# Side-chain replacements in a nanobody against an Acinetobacter DUF2237 protein

The target is a DUF2237 domain-containing protein from Acinetobacter.

Target sequence: MSYHPDPELNRLNVLGGALASCCFDPITGYYRDGFCHTGYADVGLHTVCAQMTSEFLSFSQRVGNDLTTPLPEVGFAGLQPGDFWCICVTRWVEAYQHQVAPPVKIHACHESVLQFVELETLMEYAV

Starting nanobody, numbered sequentially along the chain: DVQLVESGGGLVQPGGSLRLSCAASESISGVIALAWYRQGPGEQRELVAVIYLKRPNYYADSVKGRFTISRDNAKNMVYLLMSNLRPEDTAVYYCNRFDHLPWGQGTQVTVSS

Here is the predicted structure of the unmutated complex.
Amino acid sequence: MSYHPDPELNRLNVLGGALASCCFDPITGYYRDGFCHTGYADVGLHTVCAQMTSEFLSFSQRVGNDLTTPLPEVGFAGLQPGDFWCICVTRWVEAYQHQVAPPVKIHACHESVLQFVELETLMEYAV
Amino acid sequence: DVQLVESGGGLVQPGGSLRLSCAASESISGVIALAWYRQGPGEQRELVAVIYLKRPNYYADSVKGRFTISRDNAKNMVYLLMSNLRPEDTAVYYCNRFDHLPWGQGTQVTVSS
């Protein structure tokens, strides 16, 4: 096992514990393994495990991040309110700034989220 | 929302340099990821570079070592410094927040062989 000093490569959550799974059905994560971890190739930083709300999904569609329309060719069935999904930290922060941020599964959010969002702020949205 | 307008494109010889600029309508100091994309003739738009607040910048393999993305939060500007340009760098270049719509008009870069 190789130790990697880059904090983005570890499997720790924002509370310092082992990163919990986000969701397996629909299966999520940049690597489609159910976890919101990241690596160099994950340019979007899909590190926030968020529970979809109608408000967030509608907002996301308006700003060019359509999470509801199915893409059968890549096996994406579209998301419904209540689904959990690993979303880009940039999209969570954008939604927060527009006061429509979705709740998060705090133990499934990768620790690198803390580079951009205060833990106290994330905890306000914990489910 | 932030509007971004590209400029600085032009005609340049192979091996030359060019700096593209992207002017934002509002503060970008809180924007986590800003990106340059390009679209060559008959091609799909591709990601070229991303600048983050607290993460090393991303570069597509085709431009690593030749292109440098930077930002000036005080001036609300994003830049792409392109060096050692090649004919295959010919494209319309677009600047935006990472993975965000709508796209601007872009700025044309033509590298004559």
């Amino acid at each position: 096992m190789s130790y990697h000093p880059d904090p983005e490569l570890n499997r720790l959550n924002v509370l310092g514990g082992a990163l919990a799974s986000c969701c397996f059905d629909p299966i999520t994560g940049y690597y489609r393994d159910g976890f919101c971890h990241t690596g160099y190739a994950d340019v979007g930083l899909h590190t926030v495990c968020a529970q979809m709300t109608s408000e967030f999904l509608s907002f996301s569609q308006r700003v060019g991040n359509d999470l509801t329309t199915p893409l059968p060719e890549v096996g994406f069935a579209g998301l419904q309110p209540g689904d959990f999904w690993c979303i880009c930290v940039t999209r969570w922060v954008e939604a927060y700034q527009h006061q429509v941020a979705p709740p998060v599964k705090i133990h499934a959010c990768h620790e690198s989220v803390l580079q951009f969002v205060e833990l106290e702020t994330l905890m306000e949205y914990a489910v | 929302d932030v509007q971004l307008v590209e400029s600085g494109g032009g005609l340049v010889q192979p091996g030359g340099s060019l700096r593209l600029s992207c002017a934002a309508s509002e503060s970008i100091s809180g924007v986590i990821a800003l990106a340059w994309y390009r679209q060559g003739p008959g091609e799909q738009r591709e990601l070229v570079a991303v600048i983050y607040l607290k993460r090393p910048n991303y570069y597509a393999d085709s431009v690593k070592g030749r292109f440098t993305i930077s930002r000036d939060n005080a001036k609300n500007m994003v830049y792409l410094l392109m060096s050692n340009l090649r004919p295959e760098d010919t494209a319309v270049y677009y600047c935006n927040r990472f993975d965000h719509l709508p796209w601007g008009q872009g700025t044309q870069v033509t590298v004559s062989s």

All structures and outcomes here are predictions from a structural model, and none has been checked by experiment.

## His100Arg

The first candidate changes the binder's His100, in CDR3, which hydrogen-bonds to target Glu94. Against this target, His100Arg is a probable large improvement, and it becomes the template, the best design so far.

Arg100 forms a salt bridge with Glu94 and packs against it and target Val63. Binder Phe98 gains a backbone hydrogen bond to target Arg91, and binder Leu101 meets Val63 through both packing and a backbone hydrogen bond. The long, charged side chain probably helps seat the whole loop.

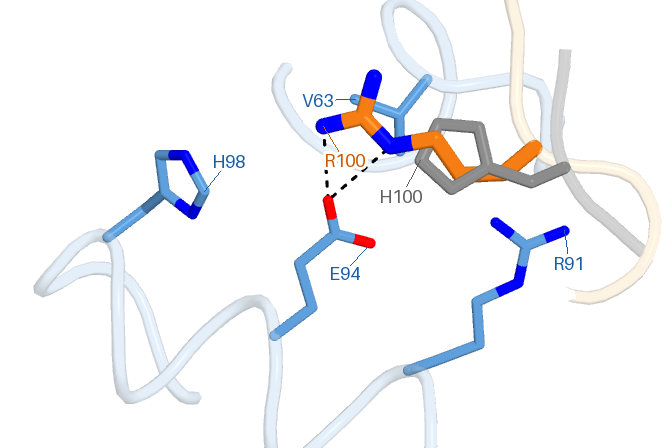
His100Arg beside target Val63, Arg91 and Glu94, with the old side chain gray, the new one orange and target residues blue. Each close-up shows one of several predicted models, with close polar atoms joined by dashes; only those that persist from model to model count as bonds in the text.

## Tyr58Lys

Binder Tyr58, in CDR2, rests on target Val43. Compared with the template, Tyr58Lys is predicted to reduce affinity.

Lys58 leaves Val43 to lie against target Tyr40 and bond to its backbone. Binder Arg55 picks up target Phe116 but loses a hydrogen bond to target Gly39. In this setting, the gains apparently don't cover the losses.

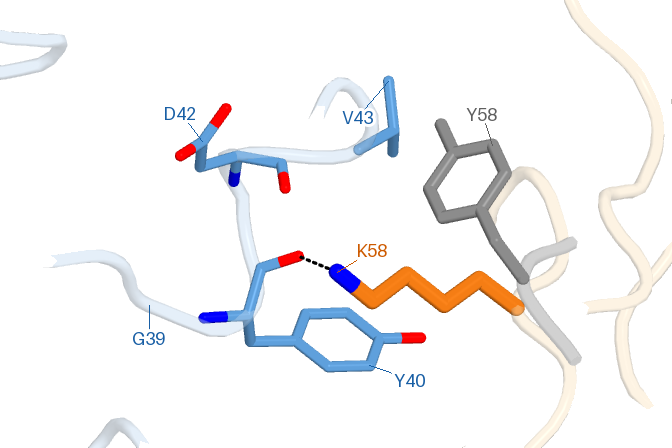
Tyr58Lys near target Gly39, Tyr40 and Val43.

## Ile32Tyr/Lys54His/Arg55Pro

In CDR1, Ile32 sits against target Val89, Thr90, Val93 and Phe116. In CDR2, Lys54 touches target Gln115, while Arg55 pairs with target Glu8, contacts Leu45 and bonds to the backbone of Gly39 and Tyr40. The prediction for Ile32Tyr/Lys54His/Arg55Pro amounts to a major setback.

No reliable binding pose emerges. Tyrosine may crowd the helical patch, and proline removes a charge while constraining the backbone, but their effects can't be separated here.

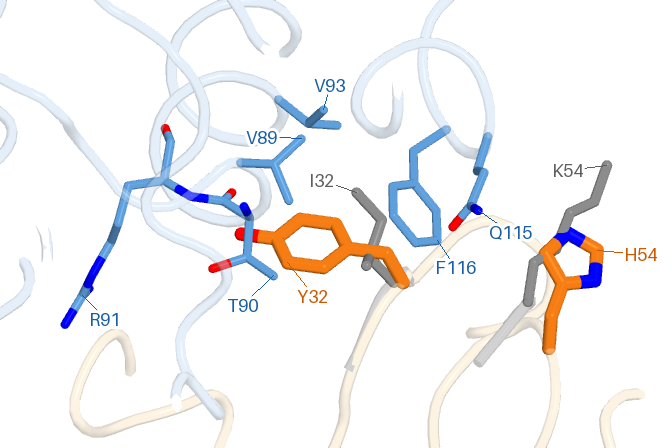
Ile32Tyr and Lys54His laid onto the template's pose, near target Val89, Thr90, Val93, Gln115 and Phe116.

## Phe98Trp

Phe98, in CDR3, covers target Val43 and Gly44, with its backbone bonded to target Arg91. Were the binder to take on Phe98Trp, the expected result would be a large loss of binding.

The model cannot place this candidate with confidence. The larger ring may be hard to accommodate in this template, though there are no contacts to confirm that.

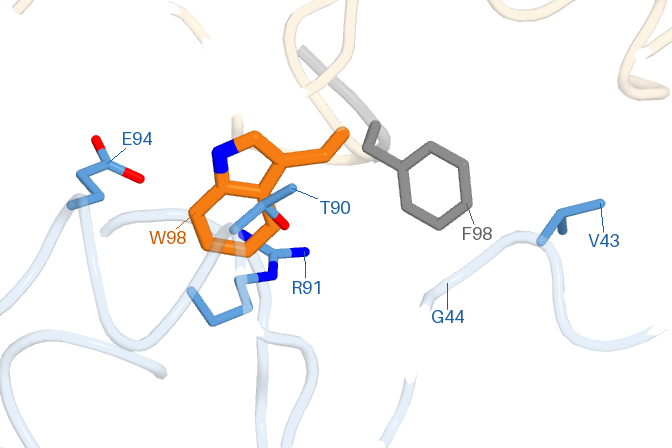
Phe98Trp superimposed on the template's pose, with target Val43, Gly44, Thr90 and Arg91.

## Ile32Leu/Tyr52Phe/Tyr58Phe

Binder Ile32 occupies the helical patch around target Val93. In CDR2, Tyr52 bonds to the backbone of target Val43 and touches Leu45, while Tyr58 leans on Val43. Together, these replacements are a probable severe impairment.

The binding mode becomes uncertain, conservative as the changes look. Losing the Tyr52 hydroxyl and reshaping residue 32 are both plausible causes.

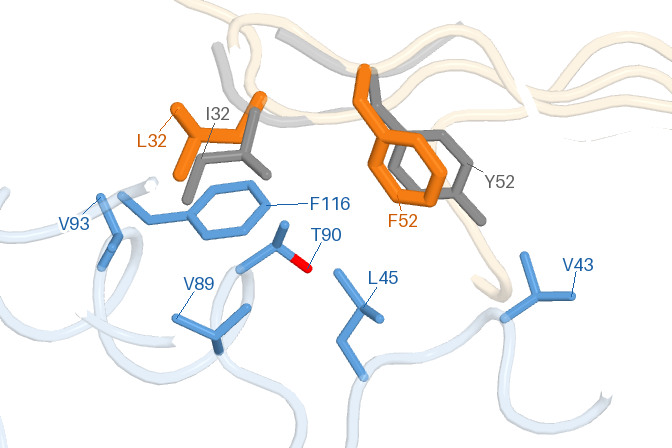
Ile32Leu and Tyr52Phe with target Val43, Leu45, Val93 and Phe116.

## Ala33Ile

Ala33, in CDR1, only grazes target Thr90. Ala33Ile is predicted to enhance affinity over the template, and it is carried forward with Arg100.

Ile33 packs against target Gly44 and Thr90, and binder Val50 gains contact with target Val43. The larger hydrophobic side chain likely fills spare room between the target's loop and helix.

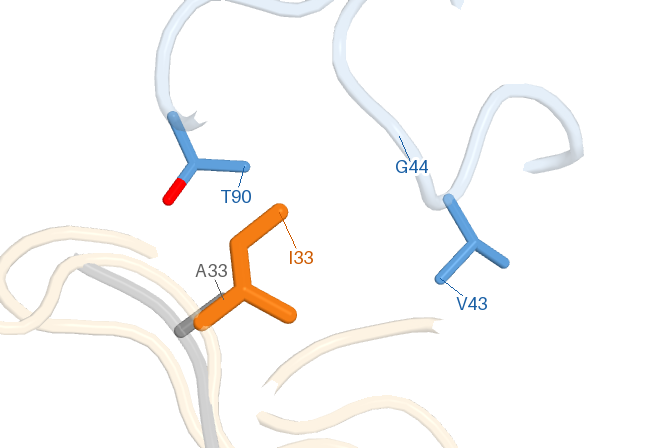
Ala33Ile next to target Val43, Gly44 and Thr90.

## Ile32Leu

This candidate changes only binder Ile32, which contacts target Val89, Thr90, Val93 and Phe116. In short, Ile32Leu is a large predicted setback.

No dependable pose is found. Since leucine matches isoleucine in size and is similarly hydrophobic, the patch seems to care about where the side chain branches.

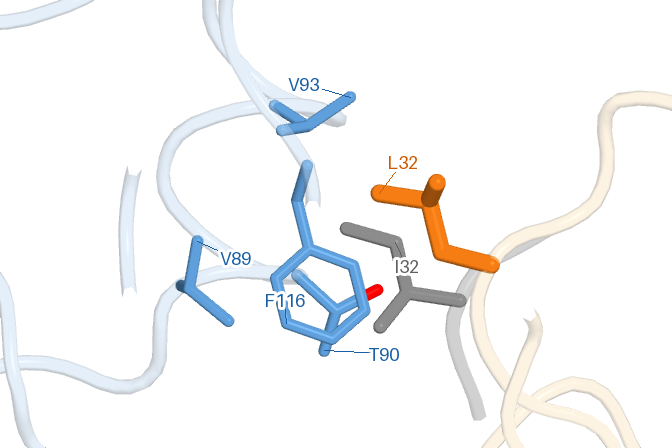
Ile32Leu facing target Val89, Thr90, Val93 and Phe116.

## Phe98His

The ring of binder Phe98 lies over target Val43 and Gly44. With histidine in its place, the binder would be expected to bind less well.

His98 keeps the backbone hydrogen bond to target Arg91 but loses the packing. A smaller, more polar ring is probably a poor cover for this nonpolar stretch of loop.

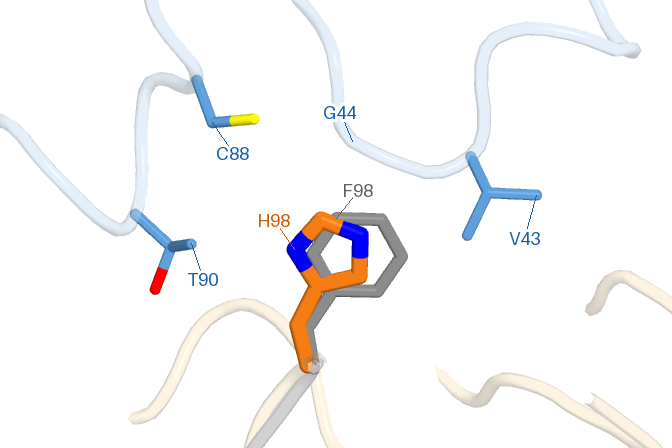
Phe98His with target Val43, Gly44, Cys88 and Thr90.

## Ile32Tyr

Tyrosine now replaces binder Ile32 on its own, opposite target Val89, Thr90, Val93 and Phe116. The probable effect is a severe impairment.

Tyr32 retains only Phe116. Binder Ile33 also comes off target Gly44, binder Leu53 comes off Phe116, and binder Arg97 loses its salt bridge to target Glu94. The bulky ring seems to prop the surrounding interface open.

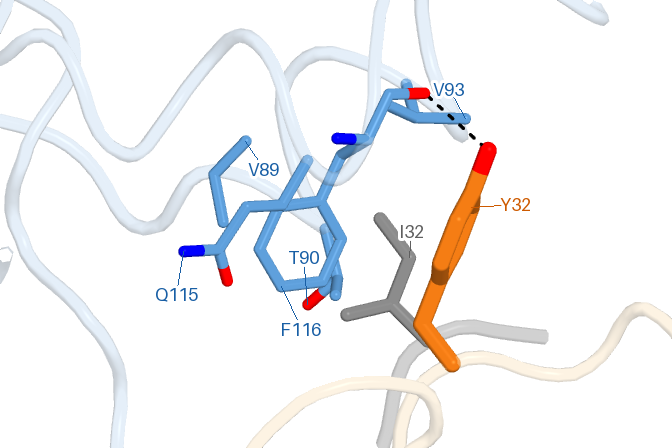
Ile32Tyr among target Val89, Thr90, Val93, Gln115 and Phe116.

## Tyr52Gln/Leu53Gly/Tyr58Phe

These replacements all fall in CDR2, where Tyr52 engages target Val43 and Leu45, Leu53 meets target Phe116, and Tyr58 contacts target Tyr40 and Val43. Relative to the template, the combination is predicted to reduce affinity sharply.

The model settles on no clear arrangement. Stripping hydrophobic bulk from positions 52 and 53 may be responsible, but no replacement can be singled out.

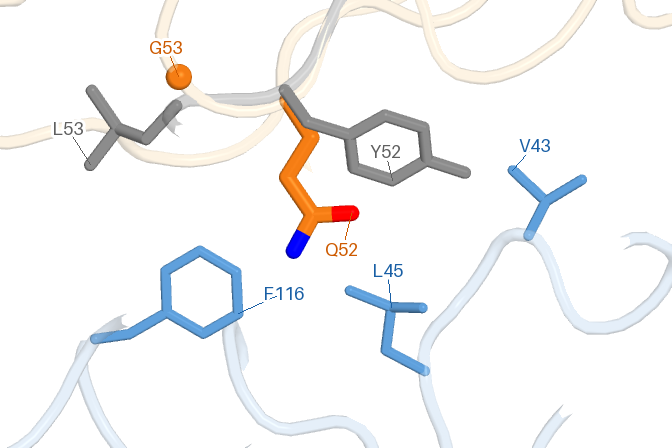
Tyr52Gln and Leu53Gly laid onto the template's pose, by target Val43, Leu45 and Phe116.

## Arg100Asn

Binder Arg100 touches target Val63 and pairs with Glu94, though it also sits near the like charge of target Arg91. The computed verdict on Arg100Asn is a setback.

Asn100 only hydrogen-bonds to Glu94, much as histidine does. Arginine's salt bridge and reach appear to outweigh any repulsion from Arg91.

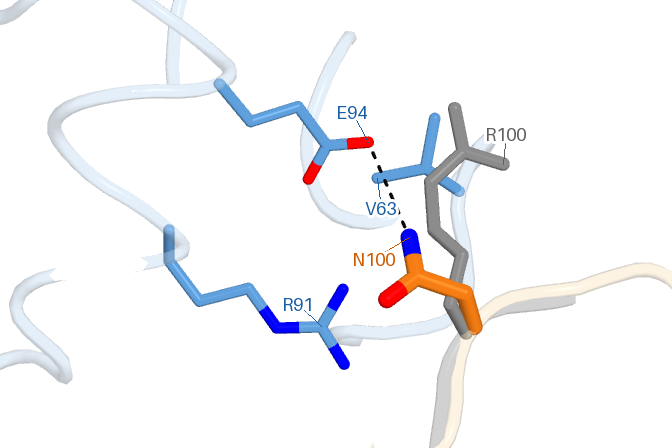
Arg100Asn with target Val63, Arg91 and Glu94.

## Lys54Thr

Lys54, in CDR2, lies along target Gln115 and bonds to its backbone. Were it replaced by threonine, modelled binding would weaken.

Thr54 still hydrogen-bonds to Gln115 but no longer packs against it, and binder Arg55 loses its bond to target Gly39. Threonine may be too short to reproduce lysine's fit.

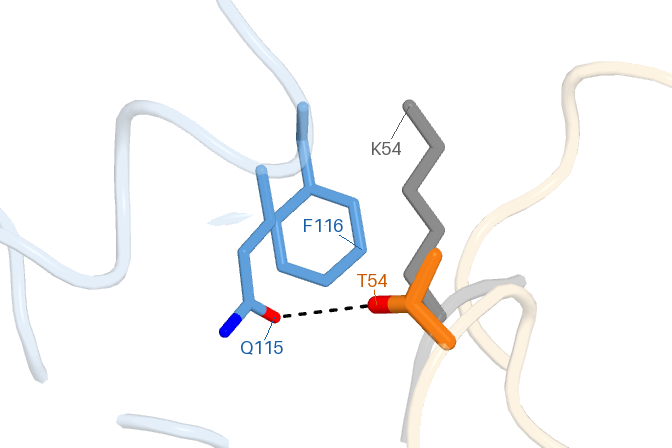
Lys54Thr beside target Gln115 and Phe116.

## Tyr52Leu

Binder Tyr52 hydrogen-bonds to the backbone of target Val43 and rests against Leu45. Tyr52Leu is a probable large impairment.

Leu52 keeps the Leu45 contact but cannot make the hydrogen bond. Binder Leu47 and Val50 both let go of Val43, and binder Arg55 loses its bond to target Gly39. Tyrosine's ring and hydroxyl likely hold this target loop in position for its other partners.

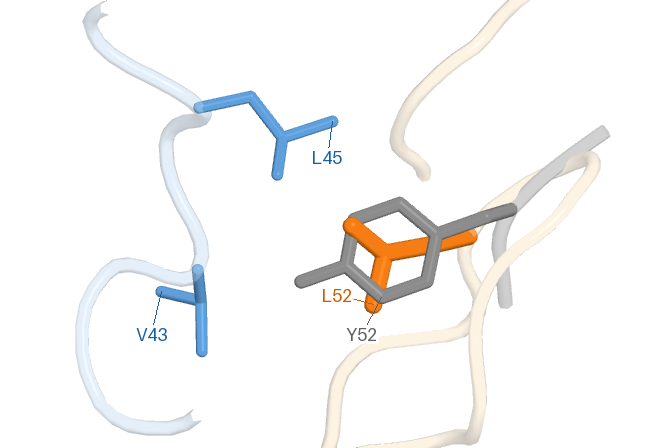
Tyr52Leu with target Val43 and Leu45.

## Tyr58Lys/Phe98Trp/Asp99Asn

Binder Tyr58 contacts target Tyr40 and Val43. In CDR3, Phe98 covers target Val43 and Gly44, and both it and Asp99 bond through their backbones to target Arg91. Compared with the template, this combination is predicted to enhance affinity, and all three replacements are kept.

Lys58 packs against Tyr40 and bonds to its backbone, Trp98 adds target Thr90 to the old ring's contacts, and Asn99 preserves the Arg91 bond. Binder Arg55 again loses its bond to target Gly39.

Tyr58Lys and Phe98Trp each fare worse alone on the earlier template, so context matters. Ile33, Asn99 or the combination itself may make the difference, and the contacts don't say which.

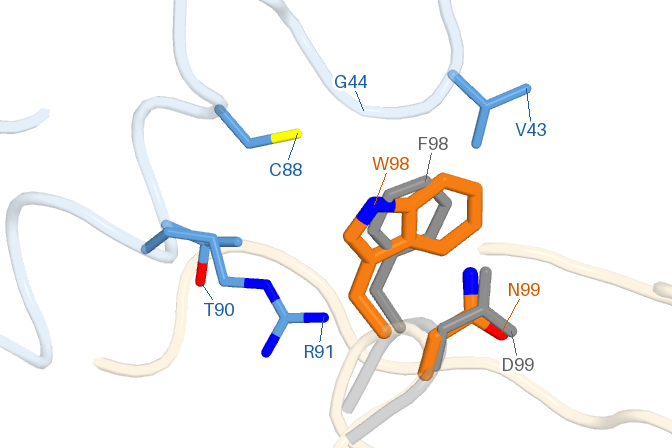
Phe98Trp and Asp99Asn near target Val43, Gly44, Thr90 and Arg91.

## Leu101Gly

Leu101, in CDR3, lies against target Val63 and Gly64 and shares a backbone-to-backbone hydrogen bond with Val63. Leu101Gly comes out as a major predicted setback.

The candidate has no trustworthy pose. Glycine removes the packing side chain and adds flexibility, which probably undermines the backbone pairing too.

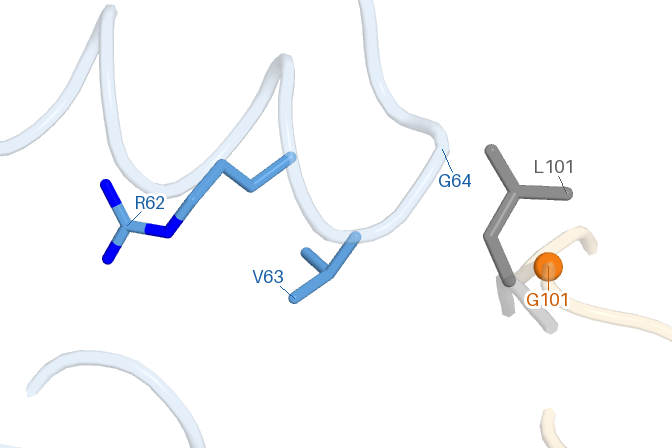
Leu101Gly overlaid on the template's pose, with target Arg62, Val63 and Gly64.

## Asn99Ala

Binder Asn99 meets target Arg91 through a backbone hydrogen bond. If the binder took on Asn99Ala, a loss of binding would be expected.

Ala99 only brushes target Val63, Gly64 and Arg91, and the hydrogen bond is gone. Aspartate and asparagine both support that bond, so a short polar side chain may help shape the loop.

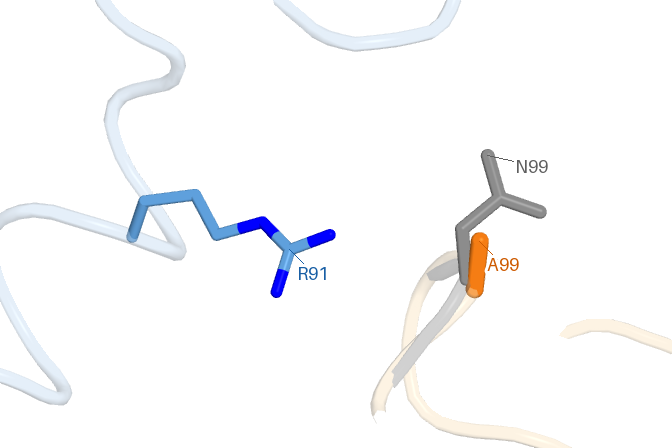
Asn99Ala beside target Arg91.

## The best design: Ala33Ile/Tyr58Lys/Phe98Trp/Asp99Asn/His100Arg

This design has a confidently modelled interface and is predicted to bind far better than the starting nanobody.

Final sequence: DVQLVESGGGLVQPGGSLRLSCAASESISGVIILAWYRQGPGEQRELVAVIYLKRPNKYADSVKGRFTISRDNAKNMVYLLMSNLRPEDTAVYYCNRWNRLPWGQGTQVTVSS

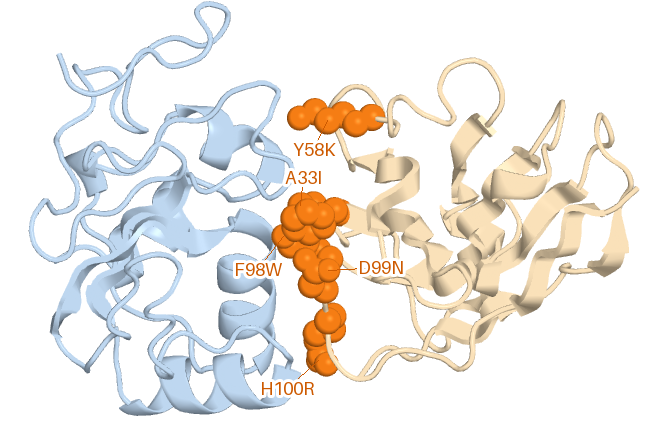
The whole final complex, with the target pale blue, the binder pale orange and side chains that differ from the start as orange spheres.

## What this target wants from a binder

In CDR1, the predictions favor closely fitted aliphatic side chains: Ile32 on target Val89, Thr90, Val93 and Phe116, and Ile33 between target Gly44 and Thr90.

Around target Val43, they favor binder Tyr52 for its hydrogen bond and packing, supported by Leu47 and Val50, plus a large hydrophobic ring at binder position 98. Binder Trp98 and Lys58 come out ahead only together, alongside Asn99 and Ile33, so they are best treated as a set. Near target Gln115, binder Lys54 is preferred to threonine.

In the rest of CDR3, the favored arrangement pairs Arg97 and Arg100 with target Glu94, keeps a short polar residue at 99 with its backbone bonded to target Arg91, and sets Leu101 against target Val63 and Gly64.

On the binder, the predictions argue against leucine or tyrosine at 32, leucine at 52, histidine at 98, alanine at 99, shorter neutral side chains at 100 and glycine at 101.